# Substitutions in a minibinder against an Enterobacteriaceae orphan protein

The target is an orphan protein from Enterobacteriaceae.

Target sequence: MFIVTALMITAPAVAKTPTNNLWDFIVYIKAATRHLTIDTVAQFPLSLTLDNQNEYVNFYQSNAVLLDDGSQIDDIDVRLRRIPKEQSAFISFSLKGQCVTLAQVRQHYSPLKITDTPRGHSVYEVTSYTAMLNDDQDVSFSFAEINPKCLSGVVIDHRE

Starting binder sequence: MTEEEKIKLKENLDELIGLLKRLVKKQAPKKIRKEIIAVLDELESENYSKEILKKLKNVIKKAFPYMNESDKKKIKKLYKEVEKLL

Predicted starting complex, target first:
């Protein structure tokens, strides 16, 4: 019997996002969010689905992305402000499937500043490290108390 | 208020403060973020009056448009726990 299941597999028509590893993914998504606004959502490399909106903010989500190194990008949350429209983009996601350490983060992003710390109330509270980059965006890396050795989330946002 | 209630109030307020700061990051306009921070700074001085609770409720309402529904649910739950203790 000829294996016909290969004919049922279609390439995703929309996904042009780099899938090699987390660091290439962050670089690409950070660049794509720099000028992302409500008016340019269709050009974003991830397929964004409007989840909710009000007069101030549109809230979008996207499907999980499996990277070639086994990492899974999940819980993709994109928020776009209406005013000011420029520099309005916020994106966050969680990381699953692989343990990325703080040392690995420091190898790719330095210097780091601690921008959030646990208050001692929940194992789901995070320590957040923000990269001090020479552009108009911040990249923040969060480590939860429940699994403090492994990166749990990333935020890309505009600096004020 | 008992010592146990004071400890629980402090814990609930600390969690609420932390969530508000994280949930409204740069999504909210700069003016609104400054108003939120000012009220949160007053709460950290531990002067828990009914006047400060009214200010807290007001800034939470101003922050709601910049939260998704899951975030709103968390904040509402924590505020109710704080309100019960005061």
């Amino acid at each position: 019997m000829f294996i016909v299941t290969a004919l049922m597999i279609t390439a995703p028509a929309v996904a042009k996002t780099p899938t090699n590893n987390l660091w290439d993914f962050i670089v690409y998504i950070k660049a794509a969010t720099r000028h992302l606004t409500i008016d340019t959502v269709a050009q974003f490399p991830l397929s964004l689905t409007l989840d909710n909106q009000n007069e101030y903010v549109n809230f979008y989500q996207s499907n999980a992305v499996l990277l070639d190194d086994g990492s899974q990008i999940d819980d993709i949350d994109v928020r776009l402000r209406r005013i000011p429209k420029e520099q309005s983009a916020f994106i966050s996601f969680s990381l699953k499937g692989q343990c990325v350490t703080l040392a690995q983060v420091r190898q790719h992003y330095s210097p780091l500043k601690i921008t959030d710390t646990p208050r001692g109330h929940s194992v789901y509270e995070v320590t957040s490290y923000t990269a001090m980059l020479n552009d108009d965006q911040d990249v923040s890396f969060s480590f939860a108390e429940i699994n403090p050795k492994c990166l749990s989330g990333v935020v890309i946002d505009h600096r004020e | 208020m008992t010592e146990e209630e004071k400890i629980k109030l402090k814990e609930n307020l600390d969690e609420l403060i932390g969530l508000l700061k994280r949930l409204v990051k740069k999504q909210a306009p700069k003016k609104i973020r400054k108003e939120i921070i000012a009220v949160l700074d007053e709460l950290e001085s531990e002067n828990y009056s009914k006047e400060i609770l009214k200010k807290l409720k007001n800034v939470i309402k101003k922050a709601f448009p910049y939260m998704n529904e899951s975030d709103k649910k968390k904040i509402k739950k924590l505020y109710k726990e704080v309100e019960k203790l005061l």

Each effect comes from comparing predicted interfaces, so structures and outcomes alike are computed, not measured.

## 1. N68F

In essence, N68F pushes predicted binding downward from the starting design, which serves as the first template. The substitution replaces a small polar amide in a binder loop with an aromatic ring. Neither design can be placed reliably on the target, so no contact explains the decline. The template keeps Asn68.

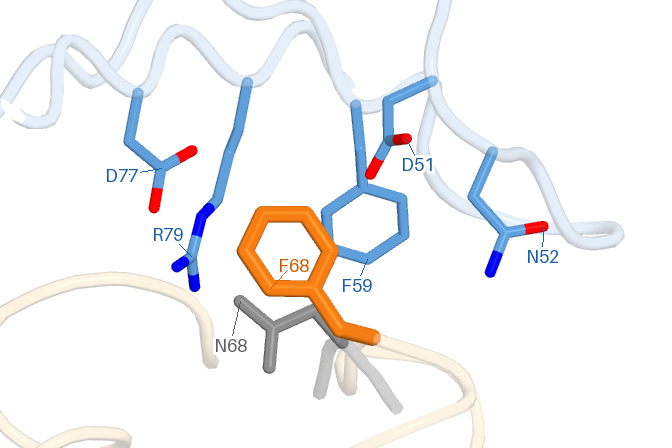
N68F is shown with target Asn52, Phe59, Asp77 and Arg79, with the old side chain in gray, the new one in orange and the target residues in blue. In every panel, a dashed line is a polar contact in that particular model; the text counts only contacts that most of the models share.

## 2. P65H

Binding is evaluated for P65H, which is predicted to hurt it. Histidine removes the backbone restraint that proline imposes on this binder loop and adds a polar ring. The binding geometry is uncertain before and after, leaving the cause open, and Pro65 stays.

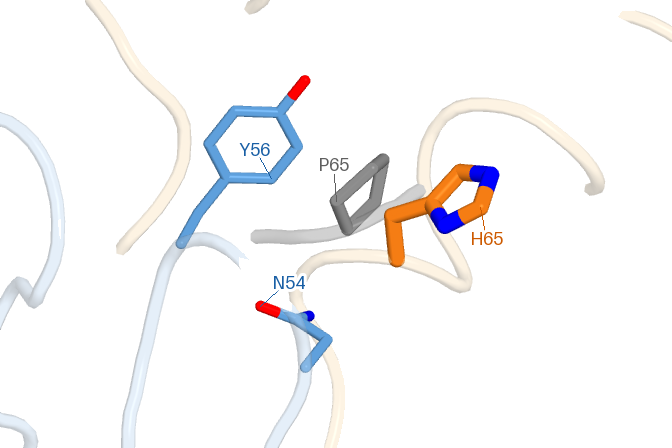
P65H is shown with target Asn54 and Tyr56.

## 3. Q27E

Q27E is likely a setback for modelled binding. Glutamate preserves the approximate shape of glutamine but brings a negative charge to another binder loop. With no dependable arrangement for either complex, that charge cannot be tied to a target partner. The template is unchanged.

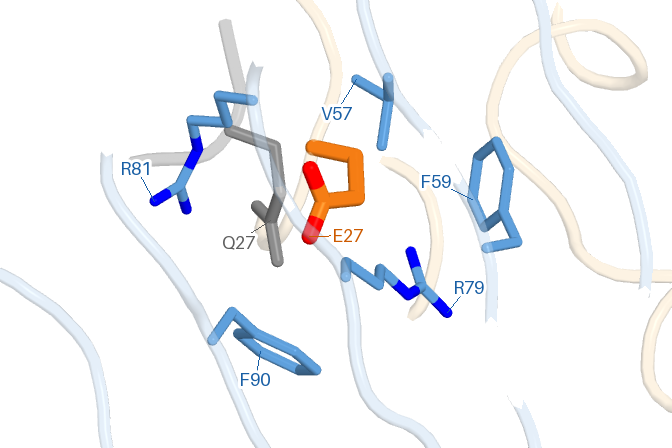
Q27E is shown with target Arg79, Arg81 and Phe90.

## 4. D14H/G18W/Y66I

In the D14H/G18W/Y66I variant, predicted recognition of the target is poorer than in the template. Binder helix 1 loses an acid and gains two rings, while loop residue Tyr66 becomes a branched aliphatic residue. The binder still has no settled position, and the three effects cannot be separated. None of the substitutions is kept.

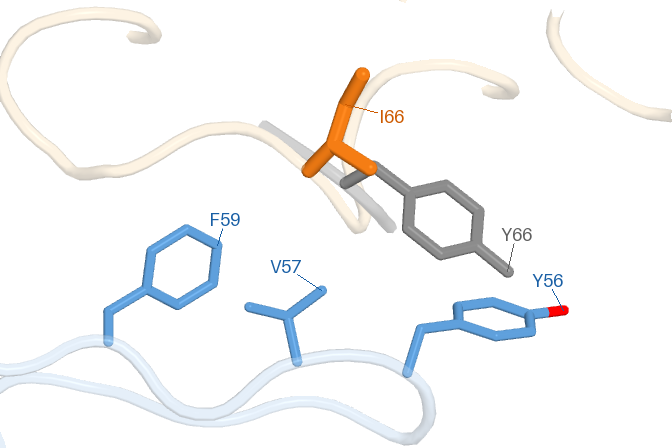
Y66I is shown with target Tyr56, Val57 and Phe59.

## 5. Q27I/Y66H/D71S

Should Q27I/Y66H/D71S be adopted, the target is expected to be held more weakly. In the binder's loops, position 27 becomes hydrophobic and position 66 takes a smaller ring, while helix 4 loses a negative charge at position 71. No reliable contacts are available to interpret the result, and the starting design remains the template.

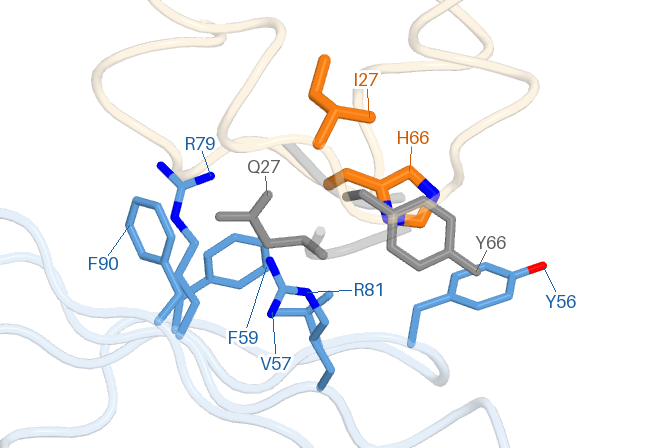
Y66H and Q27I are shown with target Tyr56, Val57, Arg79, Arg81 and Phe90.

## 6. K21A/E44D

On this prediction, K21A/E44D would make binding far stronger. The binder now takes a well-defined position on the target. Asp44, in binder helix 2, forms a salt bridge with target Arg119 and a hydrogen bond to target His121, both loop residues. Ala21, in binder helix 1, only grazes the same arginine.

Aspartate is one methylene shorter than glutamate and may hold the carboxylate at a better distance from these partners. Removing binder Lys21 may also clear a long, positive side chain from the vicinity of target Arg119. Because the substitutions arrive together, neither can take sole credit. Both enter the new template.

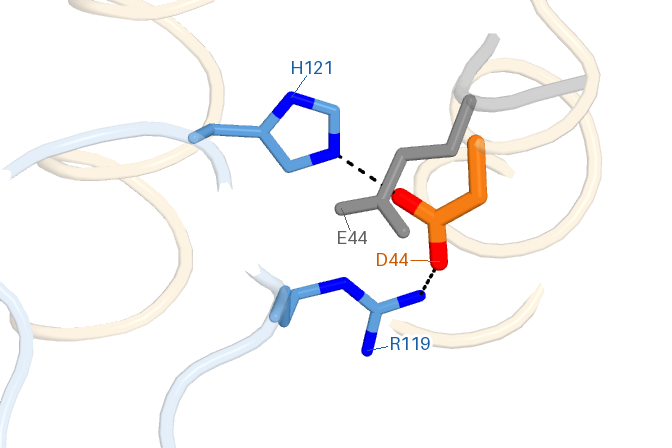
E44D is shown with target Arg119 and His121, with the old binder laid onto the new pose.

## 7. L40F/D44I/P65R

Taken together, L40F/D44I/P65R pushes predicted binding sharply downward. In the template, Leu40 of helix 2 rests against target Arg119, and binder Asp44 engages target Arg119 and His121. Binder loop residue Pro65 lies against target Tyr56 and hydrogen-bonds through its backbone to target Asn54.

The variant has no reliable placement. Isoleucine cannot replace the salt bridge of aspartate, which is one plausible cause, although the larger side chains at positions 40 and 65 may contribute. The design is dropped.

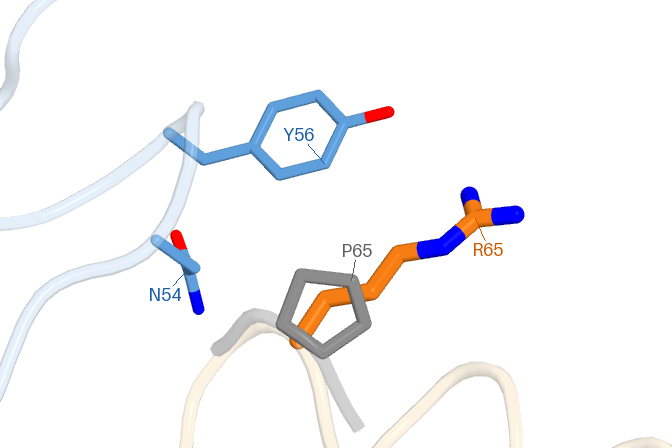
P65R is shown with target Asn54 and Tyr56.

## 8. I17H/R33Y/N68Q

When binding is computed for I17H/R33Y/N68Q, the combination hurts it severely. All three binder positions touch the target in the template: Ile17 of helix 1 meets target His121, Arg33 of helix 2 forms a salt bridge with target Glu160, and loop residue Asn68 sits against target Phe59.

The substitutions make the first side chain more polar, neutralize the second and lengthen the third. Any of these could explain why the complex is no longer well defined. The template is retained.

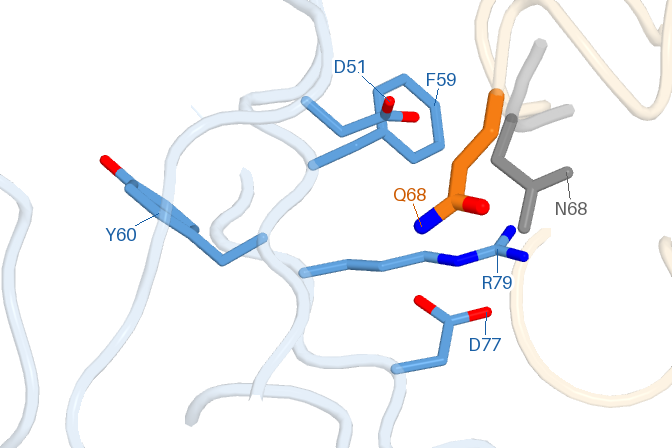
N68Q is shown with target Phe59, Asp77 and Arg79, with the variant laid onto the template's pose.

## 9. L40I

L40I is likely a major setback for predicted binding. Binder Leu40 lies against target Arg119, and with its isomer in place the binding geometry becomes uncertain. Isoleucine is similarly hydrophobic but branches closer to the backbone and favors helices less. The result suggests that shape matters at this helix 2 position, beyond hydrophobicity alone. Leu40 stays.

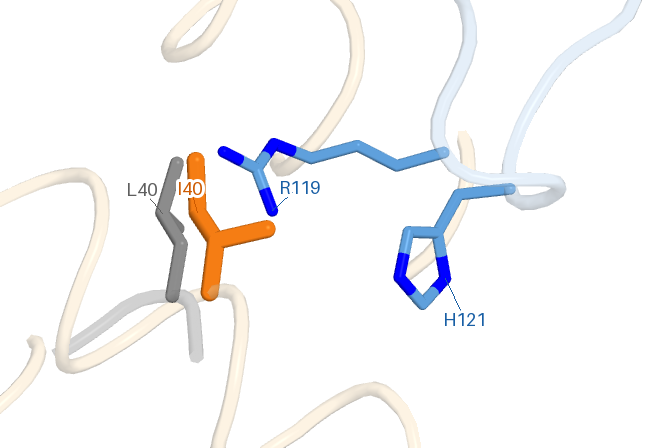
L40I is shown with target Arg119 and His121.

## 10. A21W/Q27Y/N68Q

In the A21W/Q27Y/N68Q variant, modelled recognition is far poorer than in the template. Before the change, binder Ala21 brushes target Arg119, binder Gln27 rests on target Arg79 and Phe90, and binder Asn68 meets target Phe59. All three side chains grow, and the binder loses its defined position. Crowding is a reasonable inference, though it cannot be assigned to one site. The substitutions are discarded.

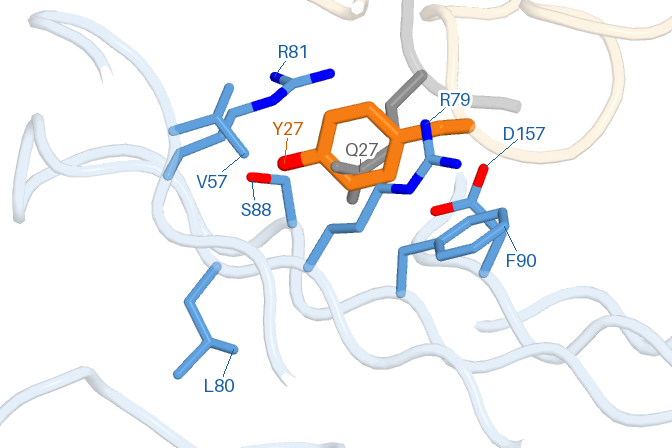
Q27Y is shown with target Arg79, Arg81, Ser88 and Phe90.

## 11. G18F

Should G18F be adopted, the target is expected to be held more tightly. Gly18, in binder helix 1, makes only glancing contact with target His121, Ser122 and Glu125. Phenylalanine packs against target Ser122, Tyr124 and Glu125, probably covering loop surface that glycine leaves exposed.

Nearby, binder Lys25 trades a hydrogen bond to the backbone of target Thr115 for a salt bridge with target Asp116, which may add to the gain. The tryptophan in design 4 is no clean comparison, since it comes with other substitutions on a different template. Phe18 is carried forward.

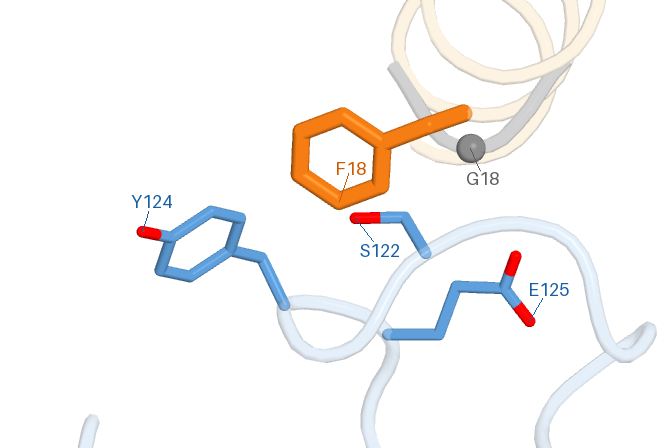
G18F is shown with target Ser122, Tyr124 and Glu125.

## 12. R33M

On this prediction, R33M would make binding much weaker. Methionine keeps a long, flexible side chain on binder helix 2 but cannot reproduce the salt bridge to target Glu160, and the complex becomes poorly defined. This single substitution points to a need for the positive charge, consistent with the tyrosine in design 8. Arg33 remains in the template.

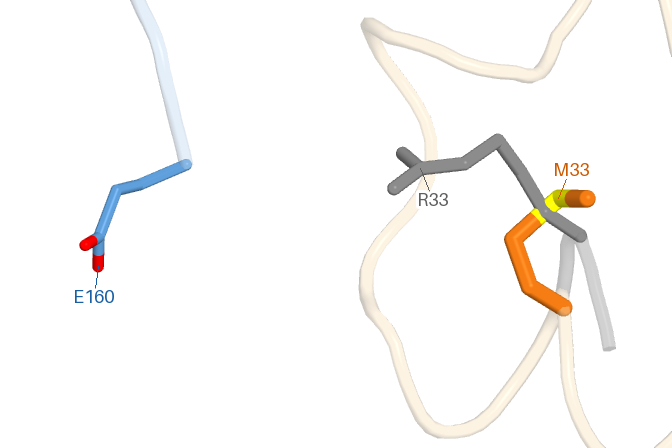
R33M is shown with target Glu160.

## 13. A28Y/R33Y/N68T

In short, A28Y/R33Y/N68T drives predicted binding far downward. Binder loop residue Ala28, which just reaches target Arg81, becomes bulky. Binder Arg33 loses the charge that pairs with target Glu160, and binder Asn68, which lies on target Phe59, becomes a beta-branched threonine.

No dependable arrangement survives. Design 12 suggests that losing the arginine could be enough, so little can be concluded about the other two substitutions. The template stands.

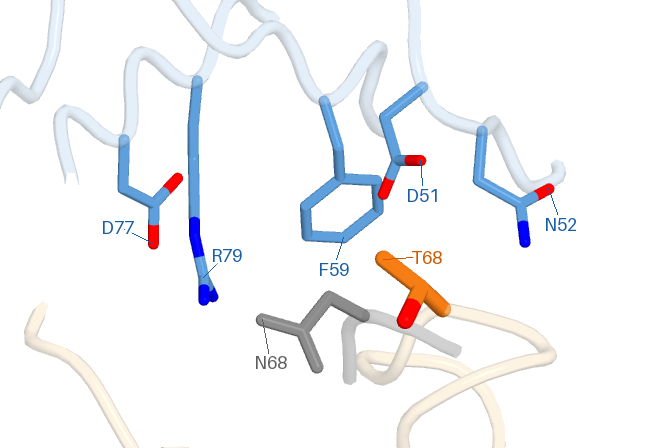
N68T is shown with target Asn52, Phe59, Asp77 and Arg79.

## 14. K25G

Binding is evaluated for K25G, which is predicted to hurt it greatly. Lys25, in binder helix 1, both packs against target Asp116 and forms a salt bridge with it. Glycine has no side chain to do either and may also loosen the helix. Either effect could account for the variant's uncertain placement, and Lys25 is kept.

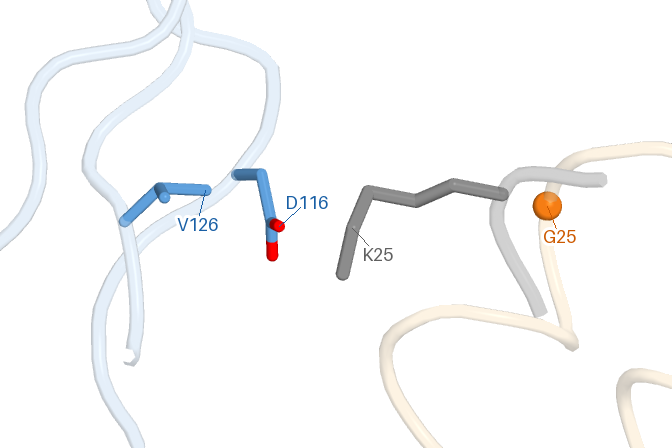
K25G is shown with target Asp116 and Val126, with the variant laid onto the template's pose.

## 15. F18S/P65W

F18S/P65W is likely a step backward in computed binding, although the complex stays well defined. Binder Ser18 touches and hydrogen-bonds to target Glu125 but gives up the phenylalanine's packing against target Ser122 and Tyr124. Binder Trp65 preserves the backbone hydrogen bond to target Asn54 and the contact with target Tyr56, and adds packing against that asparagine.

Lost aromatic coverage at position 18 would agree with design 11, but a cost from replacing proline cannot be excluded. Neither substitution is adopted.

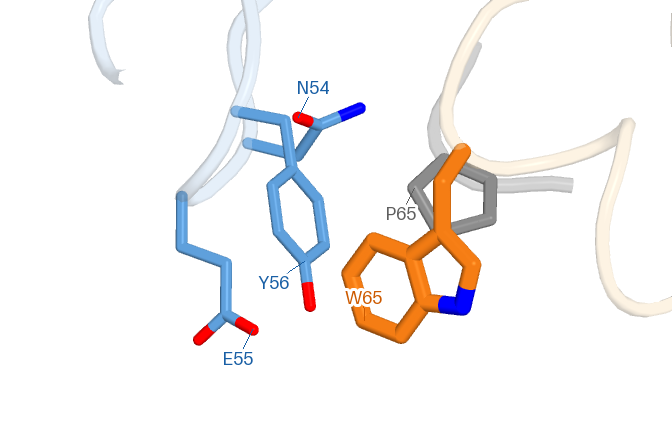
P65W is shown with target Asn54, Glu55 and Tyr56.

## 16. D44K

In the D44K variant, predicted recognition falls far below that of the template. Binder Asp44 packs and pairs with target Arg119 while hydrogen-bonding to target His121. Lysine is longer and reverses the charge, and the binder no longer settles in a reliable position. The likely cause is that attraction to the arginine turns into repulsion. Asp44 is retained.

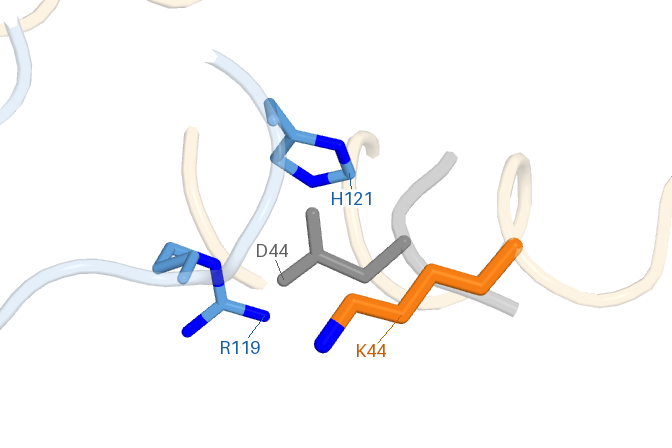
D44K is shown with target Arg119 and His121.

## 17. S45K

With S45K adopted, the target is predicted to be held more tightly. Position 45 follows Asp44 on binder helix 2, yet neither serine nor lysine makes a persistent contact with the target. The contacts therefore do not explain the gain, though an indirect effect on helix stability or overall charge is possible. Lys45 joins the template.

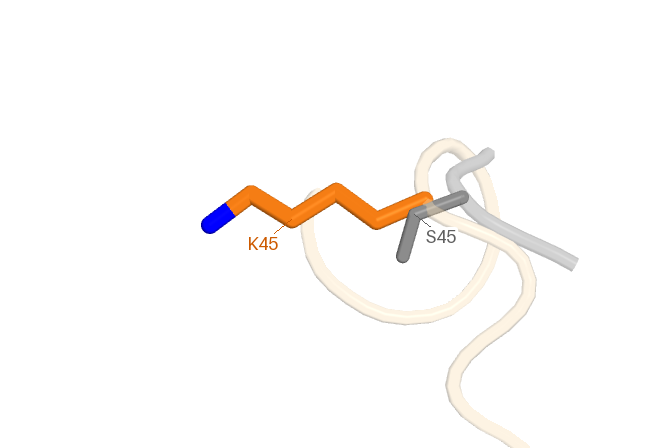
S45K is shown with no target residue close enough to be drawn.

## 18. R22D/Q27G/V82I

On this prediction, R22D/Q27G/V82I would make binding stronger. In the current template, loop residue Gln27 hydrogen-bonds to the backbone of target Ser88 and rests on target Phe90. Binder Gly27 instead uses its own backbone to hydrogen-bond to target Arg81, perhaps helped by glycine's conformational freedom. Elsewhere, binder Asp44 regains packing against target Arg119, and binder Lys26 loses a salt bridge with target Asp77.

Binder positions 22, in helix 1, and 82, in helix 4, make no lasting target contact before or after. Q27G is thus the most visible change at the interface, but its share of the gain is not isolated. All three substitutions are kept.

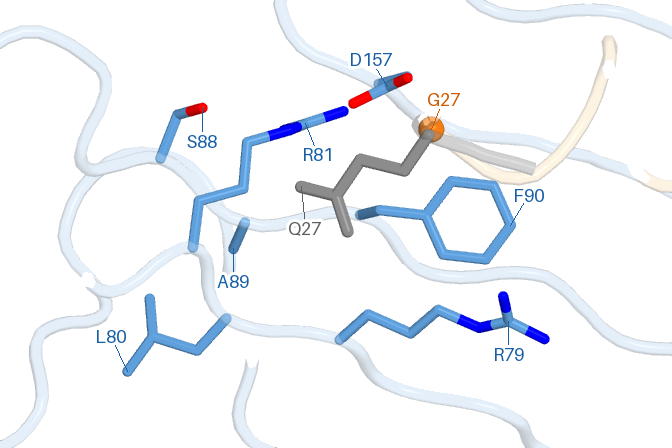
Q27G is shown with target Arg79, Arg81, Ser88 and Phe90.

## Final design and target preferences

The best design overall is design 18, which carries G18F/K21A/R22D/Q27G/E44D/S45K/V82I. It has a confidently modelled interface and is predicted to bind far better than the starting design.

Final binder sequence: MTEEEKIKLKENLDELIFLLADLVKKGAPKKIRKEIIAVLDELDKENYSKEILKKLKNVIKKAFPYMNESDKKKIKKLYKEIEKLL

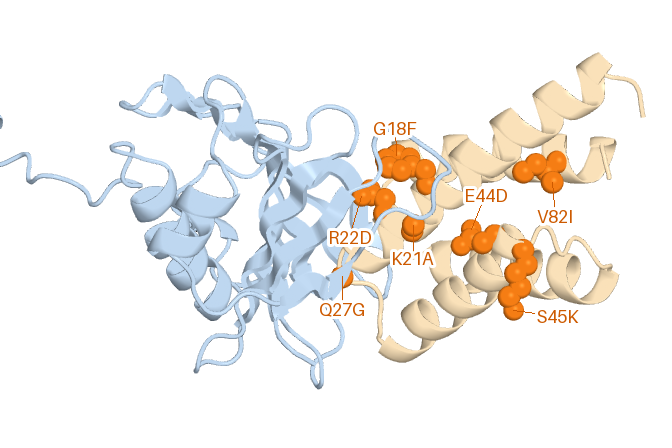
The whole final complex is shown with the target in pale blue, the binder in pale orange and the side chains that differ from the start as orange spheres.

The predictions favor a binder that closely complements the target region from Asp116 to Val126. Target Arg119 and His121 are best served by a short acid at binder position 44, introduced together with a small residue at 21. Binder Leu40 and Asp41 also engage the arginine, while binder Asp14 and Ile17 meet the histidine. Single substitutions support leucine over isoleucine at 40, phenylalanine at 18 against target Ser122, Tyr124 and Glu125, and lysine at 25 opposite target Asp116. Outside this region, they support arginine at 33 opposite target Glu160.

The binder's loops supply much of the remaining interface. The backbones of binder Lys26 and Tyr66 hydrogen-bond to target Arg79, that of binder Gly27 to target Arg81, and that of binder Pro65 to target Asn54. Binder Pro65, Tyr66 and Asn68 cover target Tyr56, Val57 and Phe59, and Glu69 of binder helix 4 hydrogen-bonds to target Asn52. The predictions favor keeping these residues, with less certainty, since they are either untested or varied only in combinations and in poorly defined complexes.

The predictions disfavor removing or reversing the charges at binder positions 25, 33 and 44, and changing the shape of binder Leu40. Designs that enlarge binder positions 21, 27, 28, 65 or 68 also fare worse in the modelling, although bulk is not established as the cause.